Side-chain changes in a minibinder against an ancillary SecYEG translocon subunit

The site on this target, the ancillary SecYEG translocon subunit from Aeromonadales, posed a problem of mixed chemistry. Its largely helical surface placed leucines, alanines and aromatic rings among acidic and basic side chains, so a binder had to cover nonpolar surface while accommodating charged groups that are costly to remove from water.

The target sequence was: MDINATEEQQLETLKRWWMEYGKSIILGAVIGLGGLFGWRYYQSHQIETRAAGADAFAQISEQLASKGPAAFDDTAAFVEQNQGNSYGELAALLLAAEAVKANKLDLAQQQLELALAGTKDAALSDTIRLRLARVMLAQNELAGAQSYIDAIEADAFGAQRSEIQGDVFMAEGNVDDARDAYRAARDAGGLTNNPGLQLKLDNLAVSAELSDEE

The starting minibinder, 72 residues long, was: DLEKIIKELKKLQRKNPDQSKVVEKIIKTLEKNQDNPKKSKKYKKQIIKLITKNPDFDSSIMHAAIVGVESF

Folding the sequences together gives this model.
Amino acid sequence: MDINATEEQQLETLKRWWMEYGKSIILGAVIGLGGLFGWRYYQSHQIETRAAGADAFAQISEQLASKGPAAFDDTAAFVEQNQGNSYGELAALLLAAEAVKANKLDLAQQQLELALAGTKDAALSDTIRLRLARVMLAQNELAGAQSYIDAIEADAFGAQRSEIQGDVFMAEGNVDDARDAYRAARDAGGLTNNPGLQLKLDNLAVSAELSDEE
Amino acid sequence: DLEKIIKELKKLQRKNPDQSKVVEKIIKTLEKNQDNPKKSKKYKKQIIKLITKNPDFDSSIMHAAIVGVESF
């Protein structure tokens, strides 16, 4: 009568099977749970790093607003330490604007180039390219300014692109080309909230008339 | 420039409905600066505060807000 031996053989076979597959199942569970907890720890650390980054950005933006140029070195260090995250890119945009006000055009260019490299939105990229063209023009870097002007593709910025193109032509002494570019900016709707463009158009019209009369 | 950045923010607002209320505050603050530029430092500080209180913002929203505030 082998009923008990058959049940014992089935139990021993199940135990052997469990010992063969149990080690793999336990090892797989440990690797899977370790991987899951490692991934969760990484995600939690990234969330905490983003919150700490926001606090540090708030502090550096306040220092930049209150100290102006005295905060430039600290802000540039923040940008460098935060390359690859949004707060470094935001600080680069803020620093570039303050650097322009302080006539630190090399710093403004450097920071705008960093922000451009990190920007994923095409309309924002074209806005940064407009600012870079203006900064390069202010440095009399006409070829660099032209390169950024040429890279602007968005129709929404066609008026601003044509206006800065006119400014480059003026810097080259090409007054007729400048007038045509400013007219193209006007025709693209550039006079809306931009009295400076109307002044540029008026100055070139007056200069042409005076030159002809004399 | 600011009108075009506000247009981009409205586009991003529609793409991110869970952040729509805070993006609306950013847009209104930029519009207030356009109407009253003498208070531009106040409005810039408000926008930076909105960005820093919402660290989960889409990066395009944060970049558009900062580009818009530096149009002042």

All structures and outcomes here reflect a computed picture of the interface, and none was measured in a laboratory. Each design was made by changing binder residues in the best design so far and was then compared with it.

The first design carried K4F, in helix 1, and computed binding went up. The binder's Lys4 had lain against target Ala156 and Phe157 and formed a hydrogen bond to the Ala156 backbone. Phenylalanine gave up that bond but kept both neighbours and also reached target Ala123, while binder Met62 lost contact with target Tyr87. An aromatic ring probably suited this nonpolar patch better than a flexible, charged chain. K4F was carried forward.

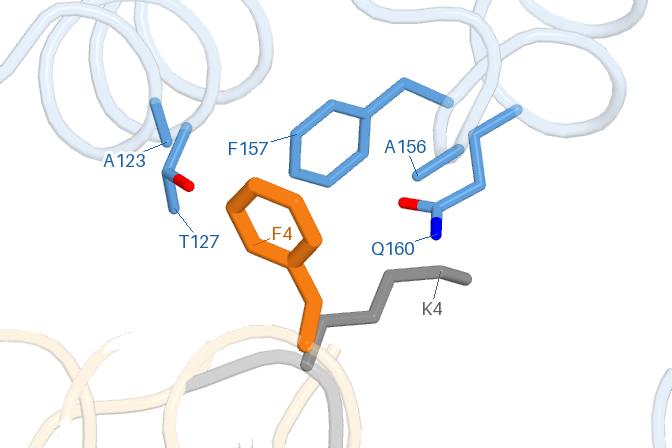
The K4F change, with the old side chain in gray, the new one in orange, and target residues including Ala123, Ala156 and Phe157 in blue. In every panel, a dashed line is a polar contact in that particular model; the text goes by what most predictions agree on, which may be fewer bonds.

With A64Y, in helix 4, the next design was expected to be a stronger binder. Alanine had touched only target Leu124. Tyrosine kept that contact, rested against target Asp121, and formed hydrogen bonds to Asp121 and the Leu124 backbone. Binder His63 also gained contact with Leu124, and binder Glu8 no longer sat near the like charge of Asp121. The gain plausibly came from a ring that covered more surface while presenting a hydroxyl to polar partners. This change was also kept.

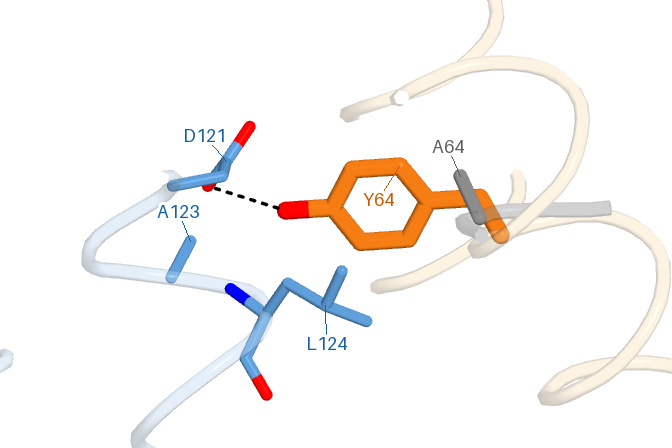
A64Y beside target Asp121, Ala123 and Leu124.

V67W, further along helix 4, sent computed binding down sharply. Valine had fitted against target Leu93, Leu124 and Thr127, with a backbone hydrogen bond to Arg131, whereas tryptophan lay against only Thr127 and Arg131. Binder Tyr64 also lost its hold on target Asp121, and binder Ile66 left Leu93. A new salt bridge from binder Asp56 to target Arg50 did not compensate. The indole was probably too large to fit without displacing its neighbours, and Val67 stayed.

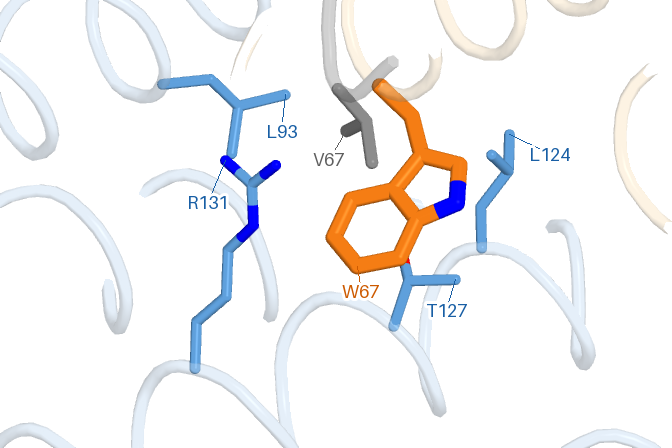
V67W among target Leu93, Leu124, Thr127 and Arg131.

E70D, in the loop after helix 4, left computed binding about the same. The shorter acid lost contact with target Leu94 but gained a salt bridge to Lys101. It still touched target Ala97, sat near the like charge of Glu98 and kept the backbone hydrogen bond to Arg131. The new charge pairing may have offset the lost packing. The best design so far was unchanged.

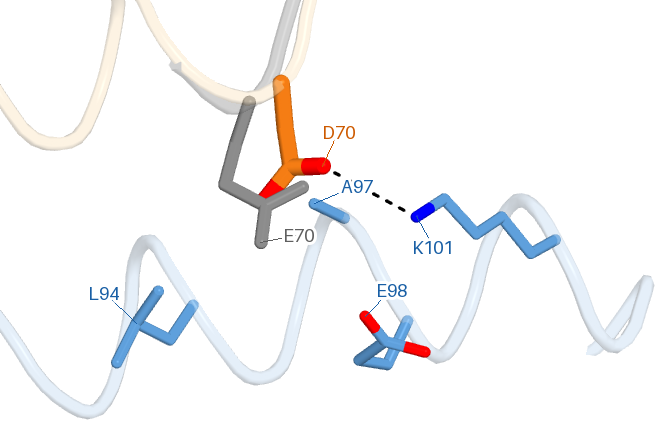
E70D with target Leu94, Ala97, Glu98 and Lys101.

At the binder's N terminus, D1E made no appreciable difference to computed binding. Aspartate had formed a salt bridge with target Arg131, and the longer glutamate reached Arg134 as well. An extra ion pair at a chain end may be worth little, because such residues tend to be mobile and well hydrated. The change was not kept.

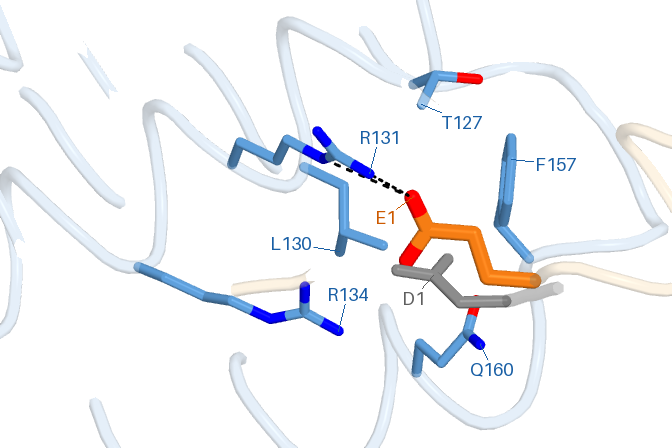
D1E near target Arg131, Arg134, Phe157 and Gln160.

The design with E3K, a charge reversal in helix 1, was expected to bind about as well as the best design so far. Glutamate had only grazed target Asn193, and lysine found no stable partner. Binder Thr52 lost contact with target Ala54, as did binder Pro55 with target Arg50 and Ala51, without evident cost. Position 3 appeared peripheral, and Glu3 remained.

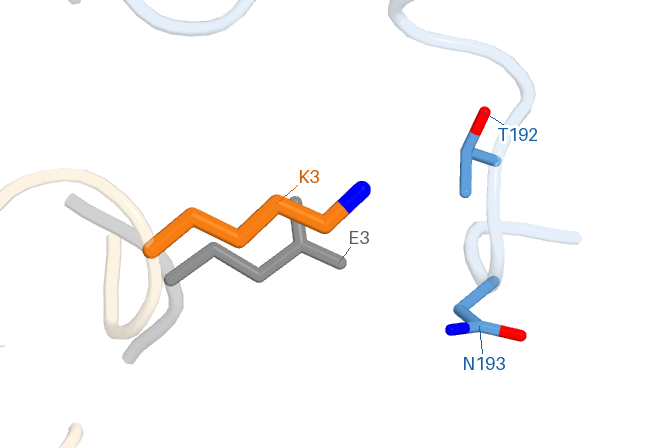
E3K alongside target Thr192 and Asn193.

V67E in helix 4 was then combined with S71R in the C-terminal loop, and computed binding went down steeply. Glu67 formed a salt bridge with target Arg131 and still touched Leu124 and Thr127, but lost valine's contact with Leu93 and the backbone hydrogen bond. Binder Ser71 had brushed Arg131, while arginine only skimmed target Thr127 and Phe157. Elsewhere, binder His63 left target Ser86 and binder Phe72 left target Ala97. Placing a carboxylate among leucines was a likely cost, although the two changes could not be separated. Neither was retained.

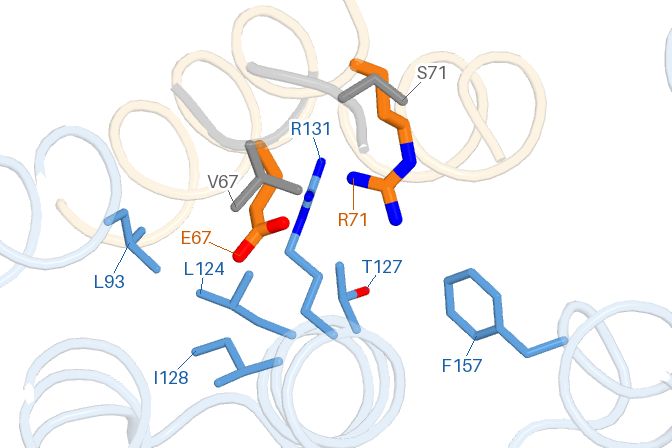
V67E and S71R with target Leu93, Leu124, Thr127, Arg131 and Phe157.

When E70D was paired with its loop neighbour S71P, computed binding went up. Binder Asp70 again traded contact with target Leu94 for a salt bridge to Lys101, and proline, like serine, made only glancing contact with target Arg131. Since E70D alone had been neutral, the gain seemed to require the proline, by itself or together with the aspartate. The contacts did not explain it, though proline may have stiffened the loop in a useful shape. Both changes joined K4F and A64Y in the best design so far.

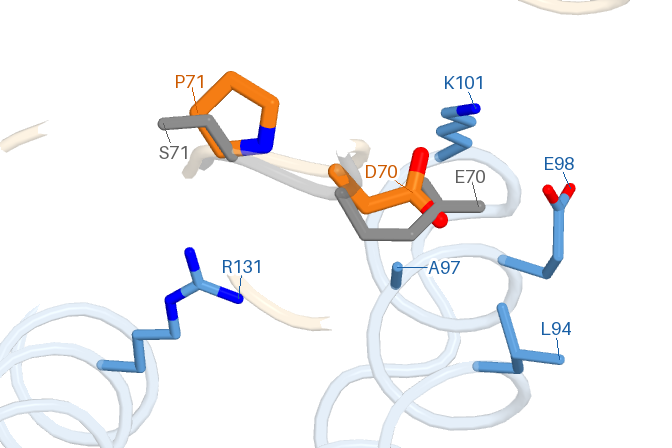
E70D and S71P beside target Leu94, Ala97, Glu98, Lys101 and Arg131.

Computed binding held steady with P55A, in the loop between helices 3 and 4. Alanine lay against target Arg50 and Ala51 just as proline had, which suggested that a small nonpolar group was enough and the ring was dispensable. With nothing gained, Pro55 stayed.

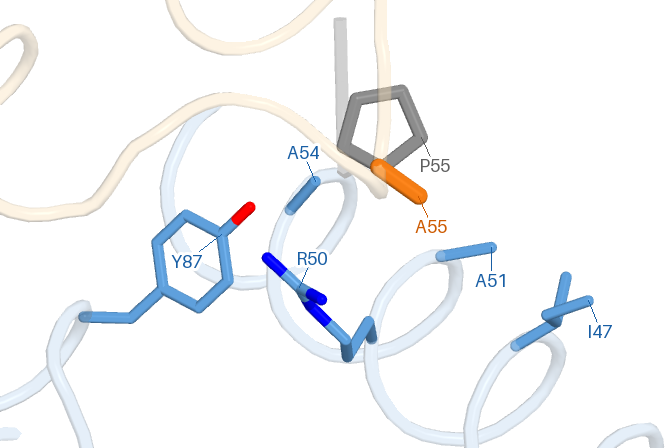
P55A near target Arg50, Ala51 and Ala54.

S60D, early in helix 4, gave essentially unchanged computed binding. Serine's hydrogen bond to target Asp121 was replaced by a close approach of two negative charges. That exchange would ordinarily be unfavorable, so the contacts did not account for the result, although water may have screened the charges. The change was set aside.

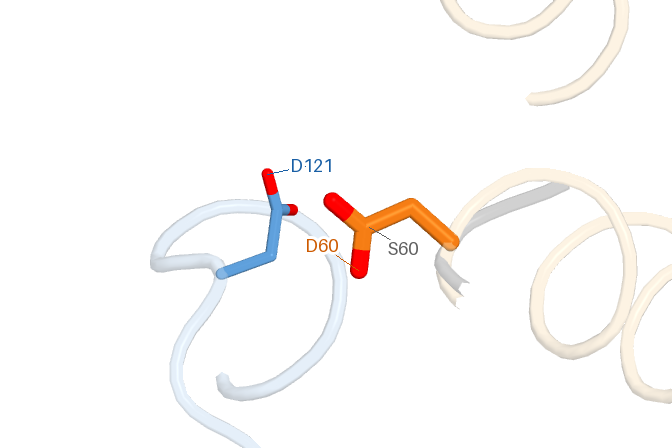
S60D next to target Asp121.

With F72H, at the C terminus, the design was expected to be a weaker binder. Phenylalanine had nestled among target Ala97, Val100, Leu112 and Arg131, with a backbone hydrogen bond to Arg134. Histidine retained only a marginal contact with Arg131, and binder Thr52 lost target Ala58. The smaller, more polar ring was apparently a poor match for this mostly hydrophobic pocket, and Phe72 was kept.

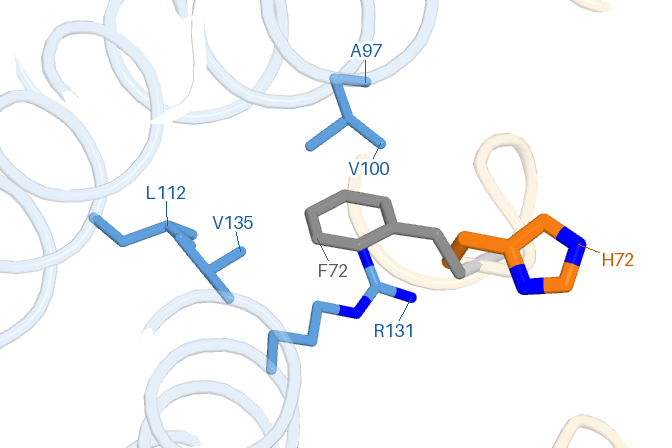
F72H with target Ala97, Val100, Leu112 and Arg131.

A design combining V67E and F72I was expected to be a far weaker binder. Isoleucine preserved phenylalanine's contacts and added target Ala96. Binder Glu67 stayed against target Leu93 and Arg131, but lost Leu124 and exchanged packing on Thr127 for a hydrogen bond. Among other shifts, binder Lys45 gained a salt bridge to target Glu62, while binder Phe4 left target Ala123 and binder Ser59 and His63 left target Ser86. Both designs containing V67E had fallen a long way, making the glutamate the likelier cause, though it was never tested alone. Both changes were dropped.

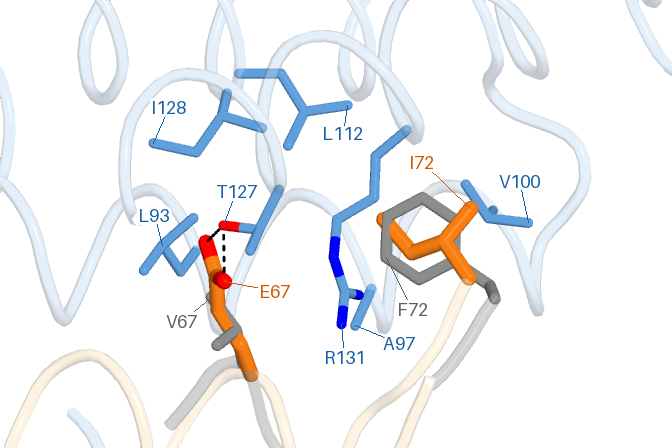
V67E and F72I among target Leu93, Ala97, Val100, Leu112, Thr127 and Arg131.

Together, F4I and P71V left computed binding roughly level. In helix 1, isoleucine kept contact with target Phe157 but not Ala123 or Ala156. In the loop, valine touched target Arg131 as lightly as proline had. Binder Pro55 lost packing against target Ala51, and binder Val67 against Arg131. Nonpolar character may have been sufficient at position 4, and branched valine may have restrained the loop somewhat as proline would, but opposing effects could also have cancelled. The pair was not adopted.

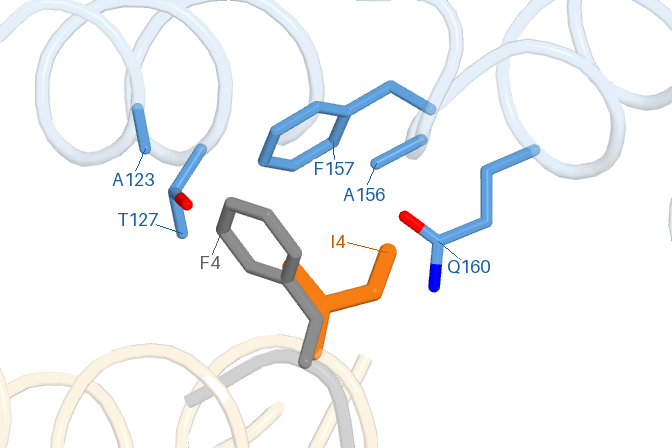
F4I beside target Ala123, Ala156 and Phe157.

F72D brought computed binding down. Aspartate gave up the ring's contacts with target Ala97, Val100 and Leu112 and the backbone hydrogen bond to Arg134, remaining only at the fringe of Arg131 and Arg134. The nearby positive charges apparently could not make up for an empty hydrophobic pocket, and the change was discarded.

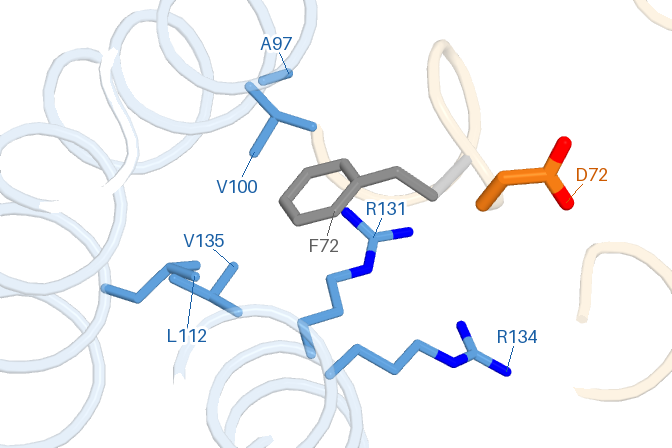
F72D with target Ala97, Val100, Leu112, Arg131 and Arg134.

F72E placed a longer acid at the same position, and computed binding again went down. Glutamate lost phenylalanine's pocket contacts and merely brushed target Arg131 and Arg134, while binder Val67 came away from target Leu124. The extra reach did not restore the packing, consistent with a need for nonpolar bulk here. Phe72 remained in place.

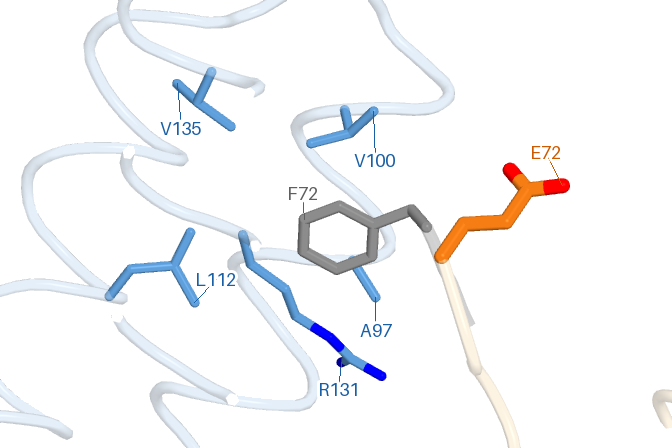
F72E near target Ala97, Val100, Leu112 and Arg131.

Two changes in helix 4, S59Y and Y64A, gave a design expected to be a weaker binder. Tyr59 replaced serine's hydrogen bond to target Ser86 with one to Glu89 and lay against both residues. Ala64 lost tyrosine's hydrogen bonds and its packing on target Asp121, and scarcely reached Leu124. Among other shifts, binder His63 moved from target Ser86, Glu89 and Leu90 to Leu93. Given the earlier gain from A64Y alone, its reversal probably contributed to the loss, while the effect of S59Y remained unknown. Neither change was carried forward.

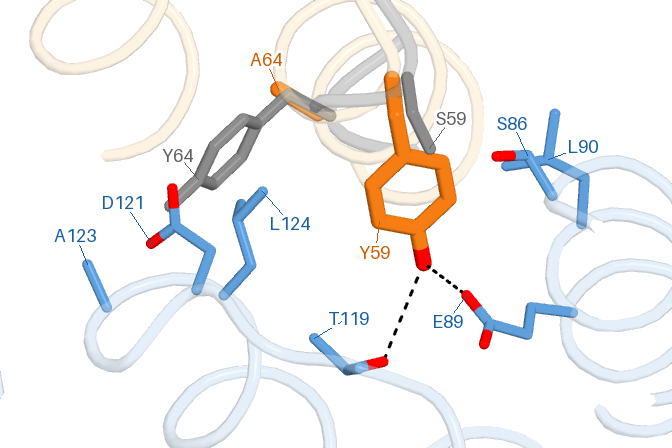
S59Y and Y64A with target Ser86, Glu89, Leu90, Asp121 and Leu124.

In helix 3, I51W lowered computed binding. Isoleucine had made only slight contact with target Phe57 and Leu90, and tryptophan settled against Tyr87 instead. Binder Ile48 shifted from target Ser61 to Phe57, and binder Thr52 lost Phe57, although binder Asp1 gained a salt bridge to target Arg131. The large ring may have disturbed the seating of the helix, and Ile51 was retained.

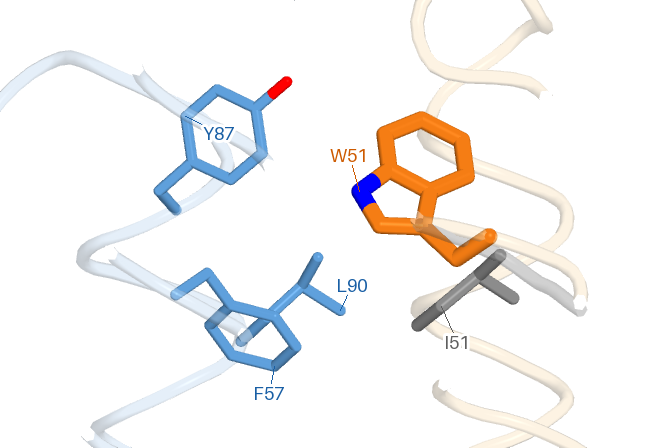
I51W beside target Phe57, Tyr87 and Leu90.

With I48Y, one turn earlier in that helix, computed binding went down by a large margin. Tyrosine touched target Ser61 and Leu94, as isoleucine had, but binder Ile66 lost its contact with Leu94. The longer side chain may have crowded the place where helices 3 and 4 met the target, though so modest a difference in contacts did not fully explain the size of the drop. Ile48 stayed.

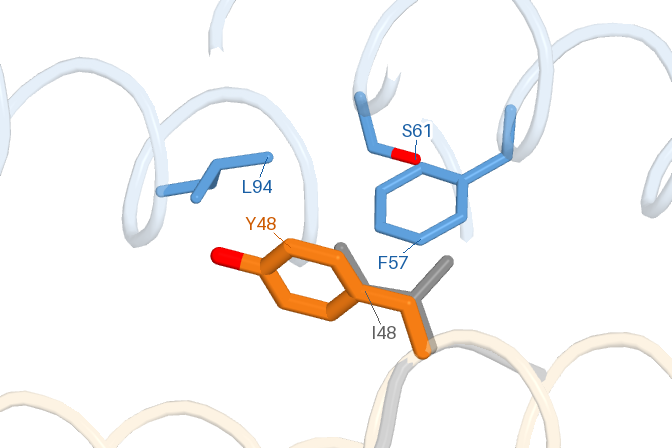
I48Y with target Phe57, Ser61 and Leu94.

The best design overall carried K4F, A64Y, E70D and S71P. It was expected to be a far stronger binder than the starting design, and its interface was predicted with confidence.

Its sequence was: DLEFIIKELKKLQRKNPDQSKVVEKIIKTLEKNQDNPKKSKKYKKQIIKLITKNPDFDSSIMHYAIVGVDPF

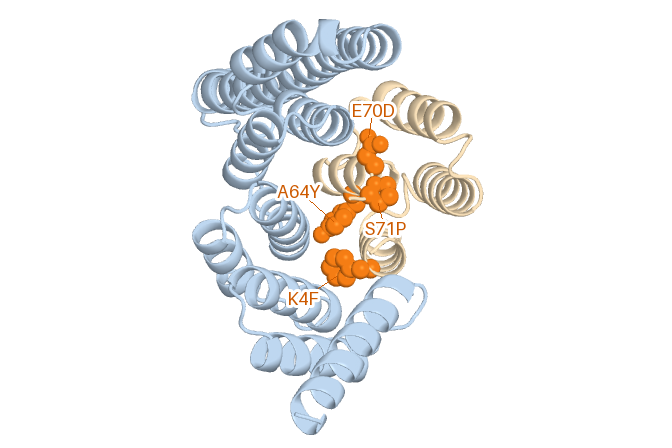
The whole final complex, with the target in pale blue, the binder in pale orange and the side chains that differ from the start as orange spheres.

Taken together, the predictions favored a closely fitted hydrophobic core with polar contacts around it. Helix 4 carried much of the interface, with binder Met62, Ile66 and Val67 covering target Leu90, Leu93, Leu94 and Leu124, and binder His63 hydrogen bonding to target Glu89. Binder Ile48 and Thr52 extended the contact along helix 3. Around this core, the predictions favored tyrosine at binder position 64 to pack and hydrogen bond at target Asp121 and Leu124, a nonpolar side chain at position 4 against target Phe157, and phenylalanine at position 72 in the pocket lined by target Ala97, Val100 and Leu112. Binder Asp70 and Pro71 were favored as a pair.

The changes tried at binder positions 1, 3, 55 and 60 made little computed difference. The predictions argued against large aromatic rings in place of the branched side chains at positions 48, 51 and 67, against polar or acidic residues at position 72, and probably against an acid at position 67. Where nonpolar packing in the core was disrupted, added salt bridges did not restore predicted binding.